# Shaping an antibody interface on a bAvd-like domain

An arginine on a helix of the target, a bAvd-like domain-containing protein from unclassified Elusimicrobiota, met both chains of the starting antibody Fv. Heavy-chain glutamates paired with its charge, while light-chain valines lay against it.

Target sequence: MLKDLVLFQKCYDLLKWLHGLLAKYPKSERFVLAQKTENAALELIEAVIVANAALEKTPALGRANLALEKLRVWVRLGFELRYASLRQYEHAARRLDELGRLLGGWQRRFAKSAAGKDSRSADGGTR

Starting Fv: VH: QVQLQQSGTELKKPGASVKISCKATGYTITDSITEWIKQRPGHGLEWIGEIDPRIGYTNYNENFKGKATFTANTSSNTVYMQLSSLTSEDSAVYYCARLDNQGILDYWGQGTLVTVSA VL: DIVMTQSQKFMSTSVGDRVSVTCKASQNVYKWVAWYQEKPGQSPKTLIYSADTRASGVPDRFTGSASGTDFTLTITNVQSEDLAEYFCQQDYRVPVTFGGGTKLEIK

Folding the sequences together gives this model.
Amino acid sequence: MLKDLVLFQKCYDLLKWLHGLLAKYPKSERFVLAQKTENAALELIEAVIVANAALEKTPALGRANLALEKLRVWVRLGFELRYASLRQYEHAARRLDELGRLLGGWQRRFAKSAAGKDSRSADGGTR
Amino acid sequence: QVQLQQSGTELKKPGASVKISCKATGYTITDSITEWIKQRPGHGLEWIGEIDPRIGYTNYNENFKGKATFTANTSSNTVYMQLSSLTSEDSAVYYCARLDNQGILDYWGQGTLVTVSA
Amino acid sequence: DIVMTQSQKFMSTSVGDRVSVTCKASQNVYKWVAWYQEKPGQSPKTLIYSADTRASGVPDRFTGSASGTDFTLTITNVQSEDLAEYFCQQDYRVPVTFGGGTKLEIK
């Protein structure tokens, strides 16, 4: 089920990690940058949940990619505003890169399956 | 309750290798980065490097590249450091510690004494 | 590499006194400095992180401060159990580096 999905577990773990980091941002950012960053992580998890349940996964995987890119931007901004150290930022960036690789692998797996069906159909009349 | 339990004291000859274990309880090693630190009397603390078992990431202090190698076994919830080609300069206490997301080494192992002598 | 310098290797004080342990970074590490206490026979313990934030369970008599690249651990109302070696550490970037340590003696 969803608990056994590697991508879901990795997203969940990232959210737990971010929660600790964001809790230490200045109080002035509580409802601004910290909230935006946490919301992007929640959007990612929600998109992964929808993709796992859906027969046609491409729309939800597209939303997951957008959420991941928003996370990259917000985490980088947190570092550039000095709310995180370079070490903390680099740790976060490596986790986000891993999620990107897993998400990309998922997208390729389902895109290949769909292309295989269409390709076989279209190609049946040639030499 | 979070705890890091390291393997016991090691007495080694020059040229040998040693593998120090760091077993975590109270958390899963894939949830955190584990740091390794060397302490020699009179030389203070020296960062050896770190491992993130979740993504297979390691980073070594340049002074320890080729000397130290980090591995992890998620089944046993244990991180390892191997030191190769031991010399008297490797005689030290070695610590593992958990790095939290605030950059704090919030839990430390009890230390492992390695003594290298002819 | 960022060098962290603790220029005083030994300091002597008395119970009830105020003492300050200093640490200088060779380049800007912003607030990303921690202080560790190592008592005889024990593993190091984190006292201060982010230059001035006390770790959980650390008494109020321990405070951290920063001015540019100069960092200070101040201990007020020194107690006999404060006999230890104190290390600063930058954790802004890898490689992580420590100061050489300051041994605090209690008369």

No binding experiment was done; every structure and outcome here was predicted by a model. Numbering runs sequentially along each chain, not by an antibody scheme.

That arginine was target R87. Beside it, the target loop from R82 to S85 faced the light chain, while helical surfaces bearing W17, H91 and several charged residues faced the heavy chain. Each mutant was built on, and compared with, the baseline: the best design up to that point.

## Heavy-chain E50W and R54D

The predicted interaction of the E50W/R54D mutant was far weaker than the baseline's. Heavy-chain E50 in CDR-H2 had formed a salt bridge with target R87 and a hydrogen bond with H91, while heavy-chain R54 had paired with target E98. The mutant could not be placed reliably. Replacing a charge partner with a bulky indole was a plausible cause, but the swaps were not separated.

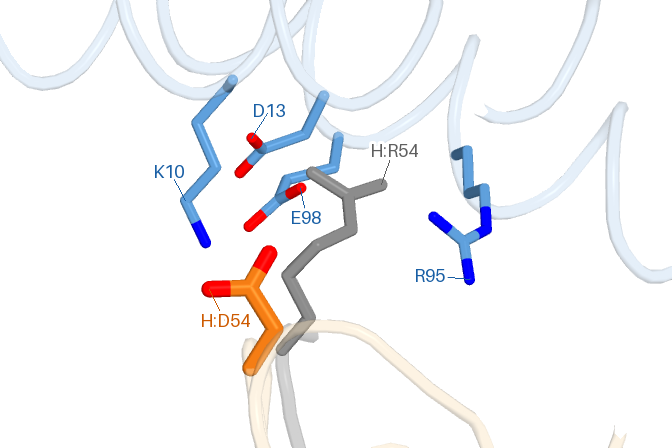
Heavy-chain R54D, overlaid on the earlier pose near target K10, D13, R95 and E98, with the old side chain gray, the new one orange and target residues blue. These views use one predicted model apiece and draw its polar contacts as dashes; the description keeps to bonds found in a majority of the models.

## Heavy-chain D31Q

D31Q had essentially no effect on predicted binding. This CDR-H1 aspartate had sat near the like charge of target D13; the neutral glutamine only grazed target R95. Relieving that repulsion apparently offered little.

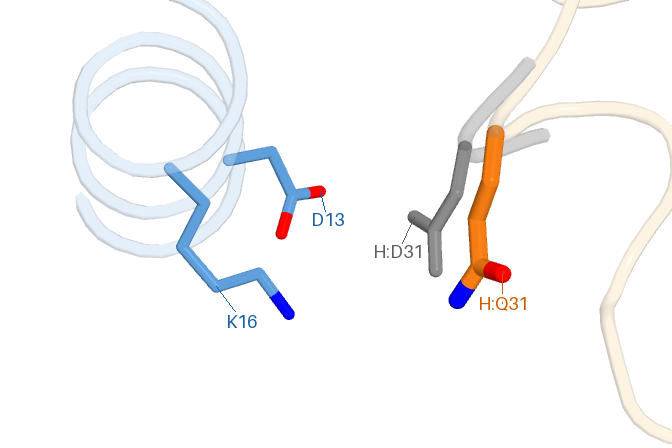
Heavy-chain D31Q with target D13 and K16.

## Light-chain Y30F

With Y30F, the binder was predicted to hold the target about as firmly. The CDR-L1 ring still rested against target R82, but its hydrogen bond disappeared with the hydroxyl. That bond seemed dispensable, perhaps because water can satisfy the same polar groups.

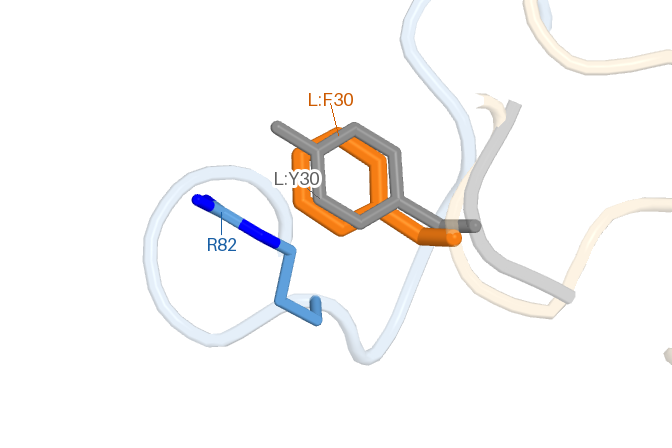
Light-chain Y30F with target R82.

## Heavy-chain I33L and Y57F

The modelled interaction of the I33L/Y57F mutant lost a great deal of strength. Yet the CDR-H1 leucine still touched target H91, the CDR-H2 phenylalanine still lay against target R94, and light-chain D91 gained a salt bridge to target R87. The contacts did not explain the loss, and neither swap could be blamed alone.

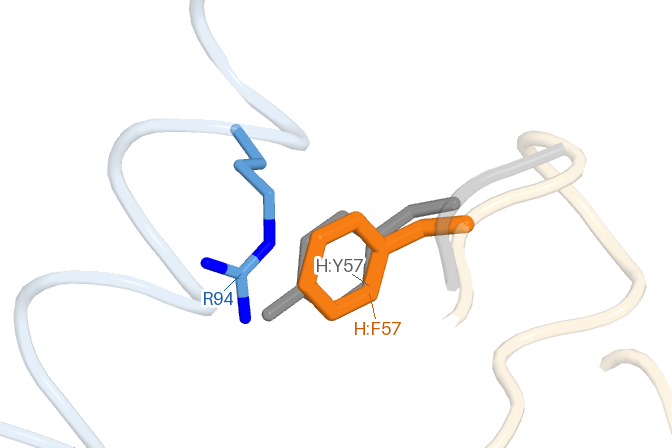
Heavy-chain Y57F with target R94.

## Heavy-chain Q102G

Q102G improved predicted binding and entered the baseline. This CDR-H3 position gave up its contact with target K24 but kept a backbone hydrogen bond to Q88, and neighboring heavy-chain N101 gained a hydrogen bond to target W17. Glycine allows backbone angles that other residues resist, so it may have let the loop settle more closely.

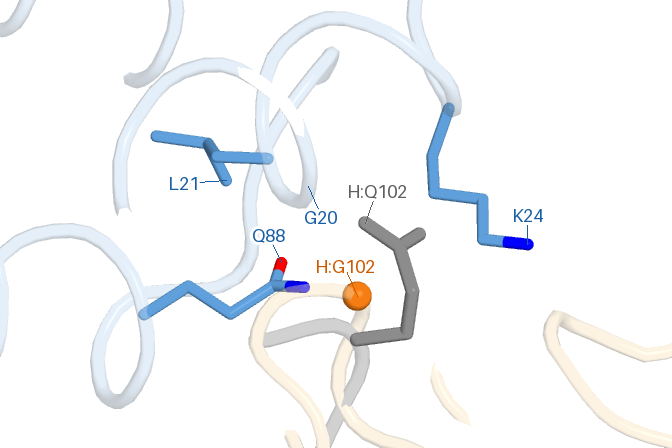
Heavy-chain Q102G with target G20, L21, K24 and Q88.

## Light-chain D91Q

With D91Q, the modelled binder held the target less firmly. The CDR-L3 aspartate had only brushed target S85 and R87. Glutamine brought a backbone hydrogen bond to S85, and heavy-chain L99 came against target R87. These added contacts did not account for the decline, though the longer side chain may have fitted awkwardly.

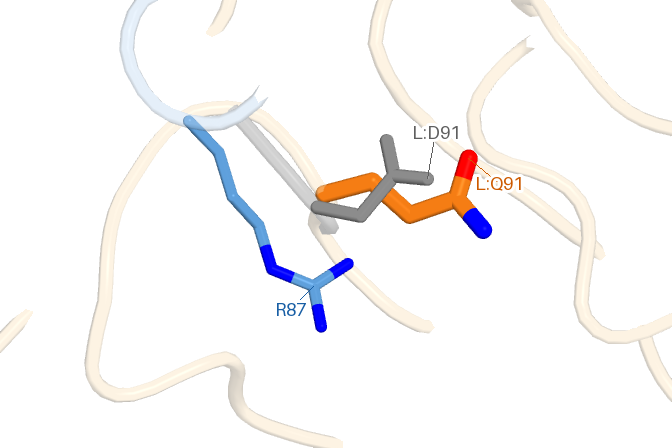
Light-chain D91Q with target R87.

## Heavy-chain E50H and light-chain V96M

The computed interaction of the E50H/V96M mutant fell far below the baseline's, and no dependable binding arrangement emerged. Both original residues had met target R87, the glutamate through a salt bridge and the CDR-L3 valine through packing. Histidine offers no negative charge and methionine is longer than valine, so either could have upset the arginine's surroundings.

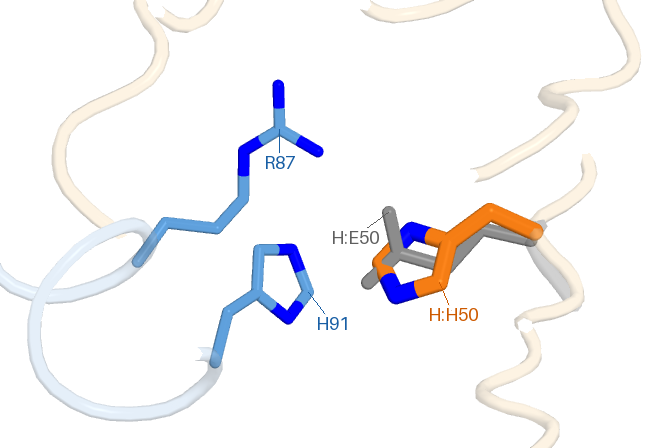
Heavy-chain E50H, overlaid on the earlier pose near target R87 and H91.

## Light-chain Y92H

Y92H left predicted binding about the same. Like tyrosine, the CDR-L3 histidine lay against target S85 and L86 and kept main-chain hydrogen bonds with the L86 and R87 backbone. It also added a hydrogen bond to the L86 backbone. The swap was probably tolerated because main-chain pairing does not require a particular ring.

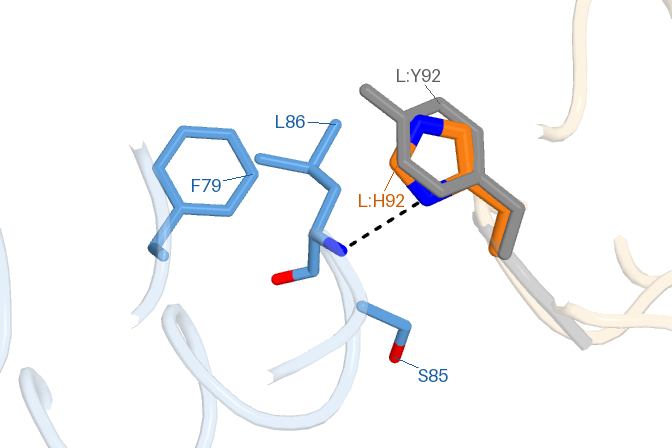
Light-chain Y92H with target F79, S85 and L86.

## Heavy-chain D31L

With D31L, the binder's predicted hold was about as firm as before. Leucine replaced the repulsion from target D13 with packing against D13 and K16, and heavy-chain R54 gained a hydrogen bond to the target K10 backbone. Acidic, neutral polar and hydrophobic residues had now performed alike here, suggesting a permissive position.

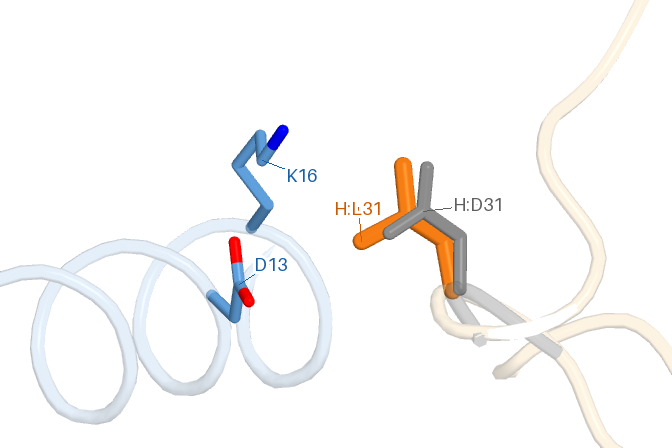
Heavy-chain D31L with target D13 and K16.

## Heavy-chain R54E

The R54E mutant roughly kept the baseline's predicted strength. Arginine had paired with target E98 while lying near the positive K10 and R95. Glutamate paired with K10 instead, but lay near the negative D13; the backbone hydrogen bond to K10 persisted. On this mixed patch, reversing the charge seemed to trade one attraction and repulsion for another.

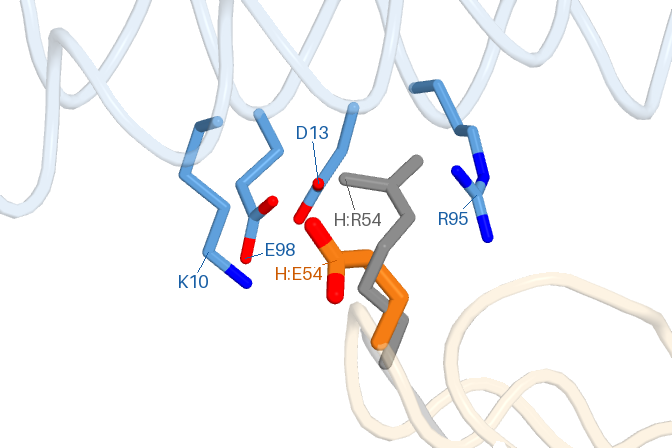
Heavy-chain R54E with target K10, D13, R95 and E98.

## Heavy-chain N101P

N101P strengthened predicted binding and joined Q102G in the baseline. Asparagine had hydrogen-bonded to target W17 and touched W17 and G20. Proline lost the bond but extended the packing to L21. Heavy-chain I33 also reached target W17, while heavy-chain T30 and I55 engaged target R95. A compact nonpolar ring probably suited this hydrophobic patch, and may have stiffened CDR-H3.

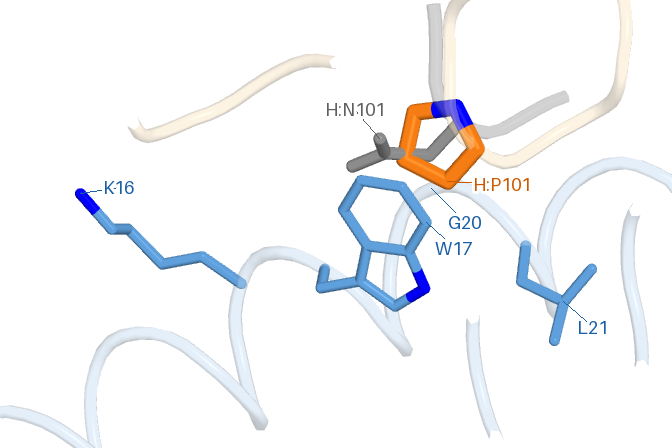
Heavy-chain N101P with target K16, W17, G20 and L21.

## Light-chain W32F

With W32F, the binder was expected to hold the target just about as firmly. The smaller CDR-L1 ring still covered target Y83, A84 and S85, and also touched R82. Elsewhere, light-chain Y92 reached target F79 and heavy-chain L99 met target R87, while heavy-chain I55 left target R95. Either aromatic seemed adequate for this loop.

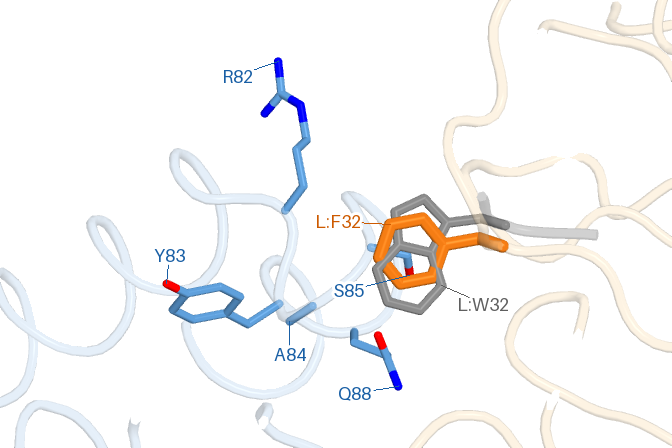
Light-chain W32F with target R82, Y83, A84, S85 and Q88.

## Heavy-chain R54N and light-chain R93E

The R54N/R93E mutant gained predicted strength, and both swaps were carried forward. In this baseline, heavy-chain R54 had paired with target D13 but remained near the positive K10 and R95. Asparagine hydrogen-bonded to both K10 and D13 and lay against R95 without charge repulsion.

In CDR-L3, light-chain R93 had rested on target L86, whereas glutamate only skimmed L86 and R87. A neutral amide may have suited the mixed patch, and removing a positive charge near target R87 may have helped, but neither contribution was isolated.

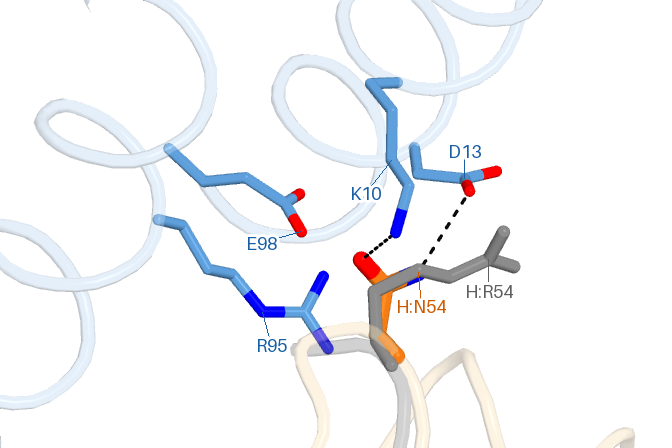
Heavy-chain R54N with target K10, D13, R95 and E98.

## Heavy-chain I104L

I104L made no appreciable difference to predicted binding. Both isomers made only glancing contact with target K24, so moving the branch point at this CDR-H3 position probably changed little that the target encountered.

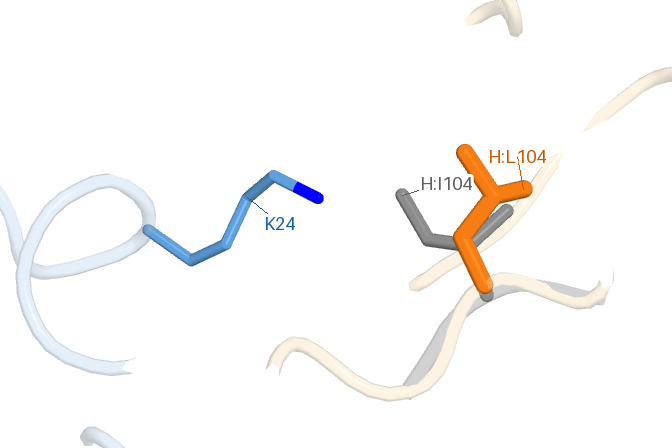
Heavy-chain I104L with target K24.

## Heavy-chain I33V and G103Y

With I33V and G103Y, the binder's computed hold loosened. Valine kept the contacts with target W17 and H91. In CDR-H3, where glycine had scarcely reached target Q88, tyrosine lay against R87, Q88 and H91 and hydrogen-bonded to the R87 backbone. However, heavy-chain P101 lost contact with target L21. The ring may have displaced the loop, although the shorter valine could also have contributed.

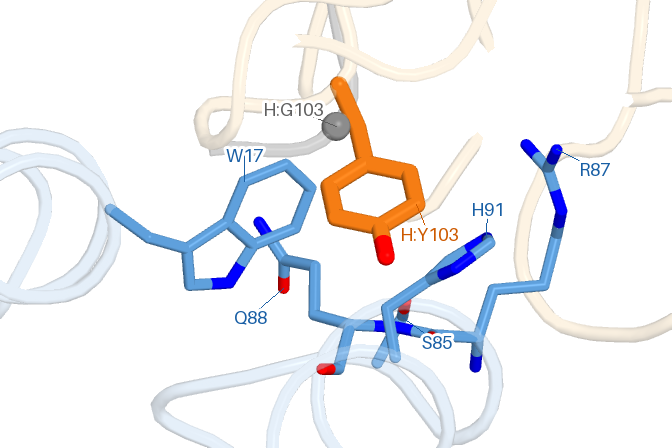
Heavy-chain G103Y with target W17, S85, R87, Q88 and H91.

## Light-chain D91G

The modelled interaction of the D91G mutant stayed near the baseline's strength. The backbone hydrogen bond that aspartate now made to target S85 gave way to slight contact with S85 and R87, while heavy-chain P101 gained a backbone hydrogen bond to target Q88. The negative charge thus appeared unnecessary, suggesting that glutamine's earlier penalty came from size or shape.

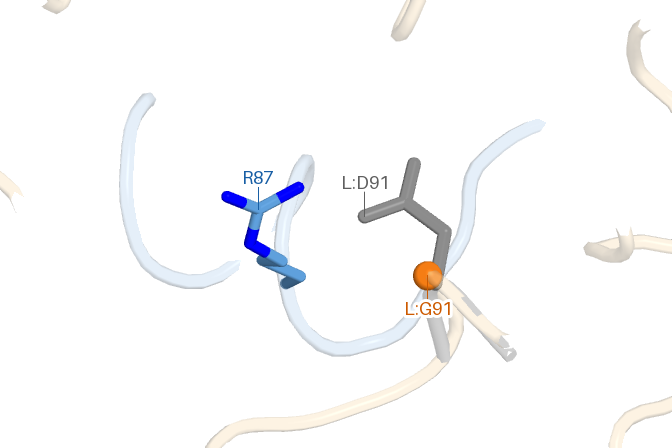
Light-chain D91G with target R87.

## Heavy-chain E50Y and G102W

Together, E50Y and G102W sharply weakened predicted binding. The binder shifted on the target. Tyrosine met target E90 in place of the glutamate's bonds to R87 and H91, while tryptophan lay against target W17, G20 and L21 without glycine's backbone bond to Q88. Heavy-chain D52 gained a salt bridge to target R94, but heavy-chain D31 lost one to target K16. Either bulky swap could have driven the shift.

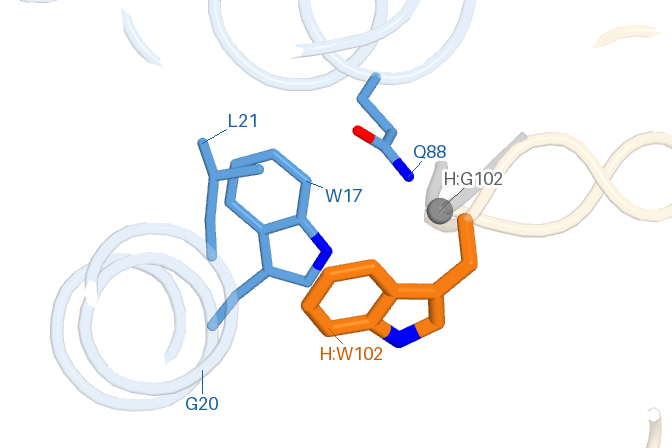
Heavy-chain G102W with target W17, G20, L21 and Q88, the old binder overlaid on the new pose.

## The resulting design

The best design carried heavy-chain R54N, N101P and Q102G with light-chain R93E. It was predicted to bind far better than the starting Fv, with a confidently modelled interface.

Final Fv: VH: QVQLQQSGTELKKPGASVKISCKATGYTITDSITEWIKQRPGHGLEWIGEIDPNIGYTNYNENFKGKATFTANTSSNTVYMQLSSLTSEDSAVYYCARLDPGGILDYWGQGTLVTVSA VL: DIVMTQSQKFMSTSVGDRVSVTCKASQNVYKWVAWYQEKPGQSPKTLIYSADTRASGVPDRFTGSASGTDFTLTITNVQSEDLAEYFCQQDYEVPVTFGGGTKLEIK

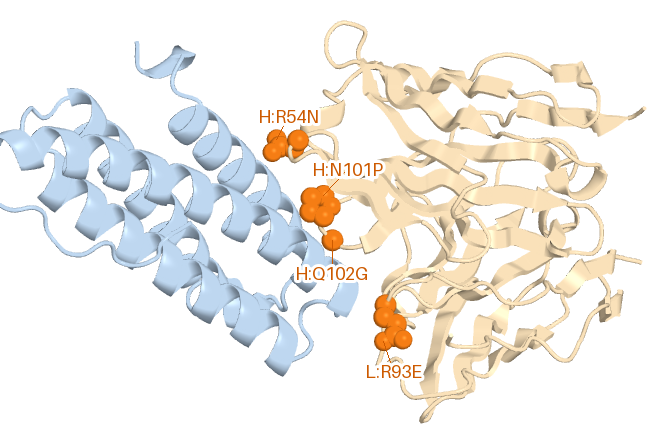
The whole final complex, with the target pale blue, the binder pale orange and the side chains that differ from the start as orange spheres.

## What this target wants

The predictions favored keeping target R87 among acidic and compact nonpolar partners: heavy-chain E35 and E50, and light-chain V94 and V96. Every mutant that replaced heavy-chain E50 with a ring fared far worse, though each carried a second swap.

In CDR-H3, they favored proline at heavy-chain 101 against target W17, G20 and L21, followed by glycine at 102, whose backbone bonded to target Q88. The mixed charges of target K10, D13 and R95 appeared to suit a neutral hydrogen-bonding residue at heavy-chain 54, although asparagine's predicted gain was shared with light-chain R93E.

Along target R82 to L86, the modelled interface used rings at light-chain 30, 32 and 92, each of which tolerated a different ring. On the other side, heavy-chain D52, I55 and Y57 covered target R94 and R95. Heavy-chain 31 and 104 offered no predicted gain from the swaps tried.

The predictions argued against glutamine at light-chain 91 and, less certainly because the swaps were paired, against bulky rings at heavy-chain 102 and 103 or changes to heavy-chain I33 and Y57. Overall, they favored preserving the charge pairing at target R87 and fitting small residues closely around W17 over adding bulk for extra contact.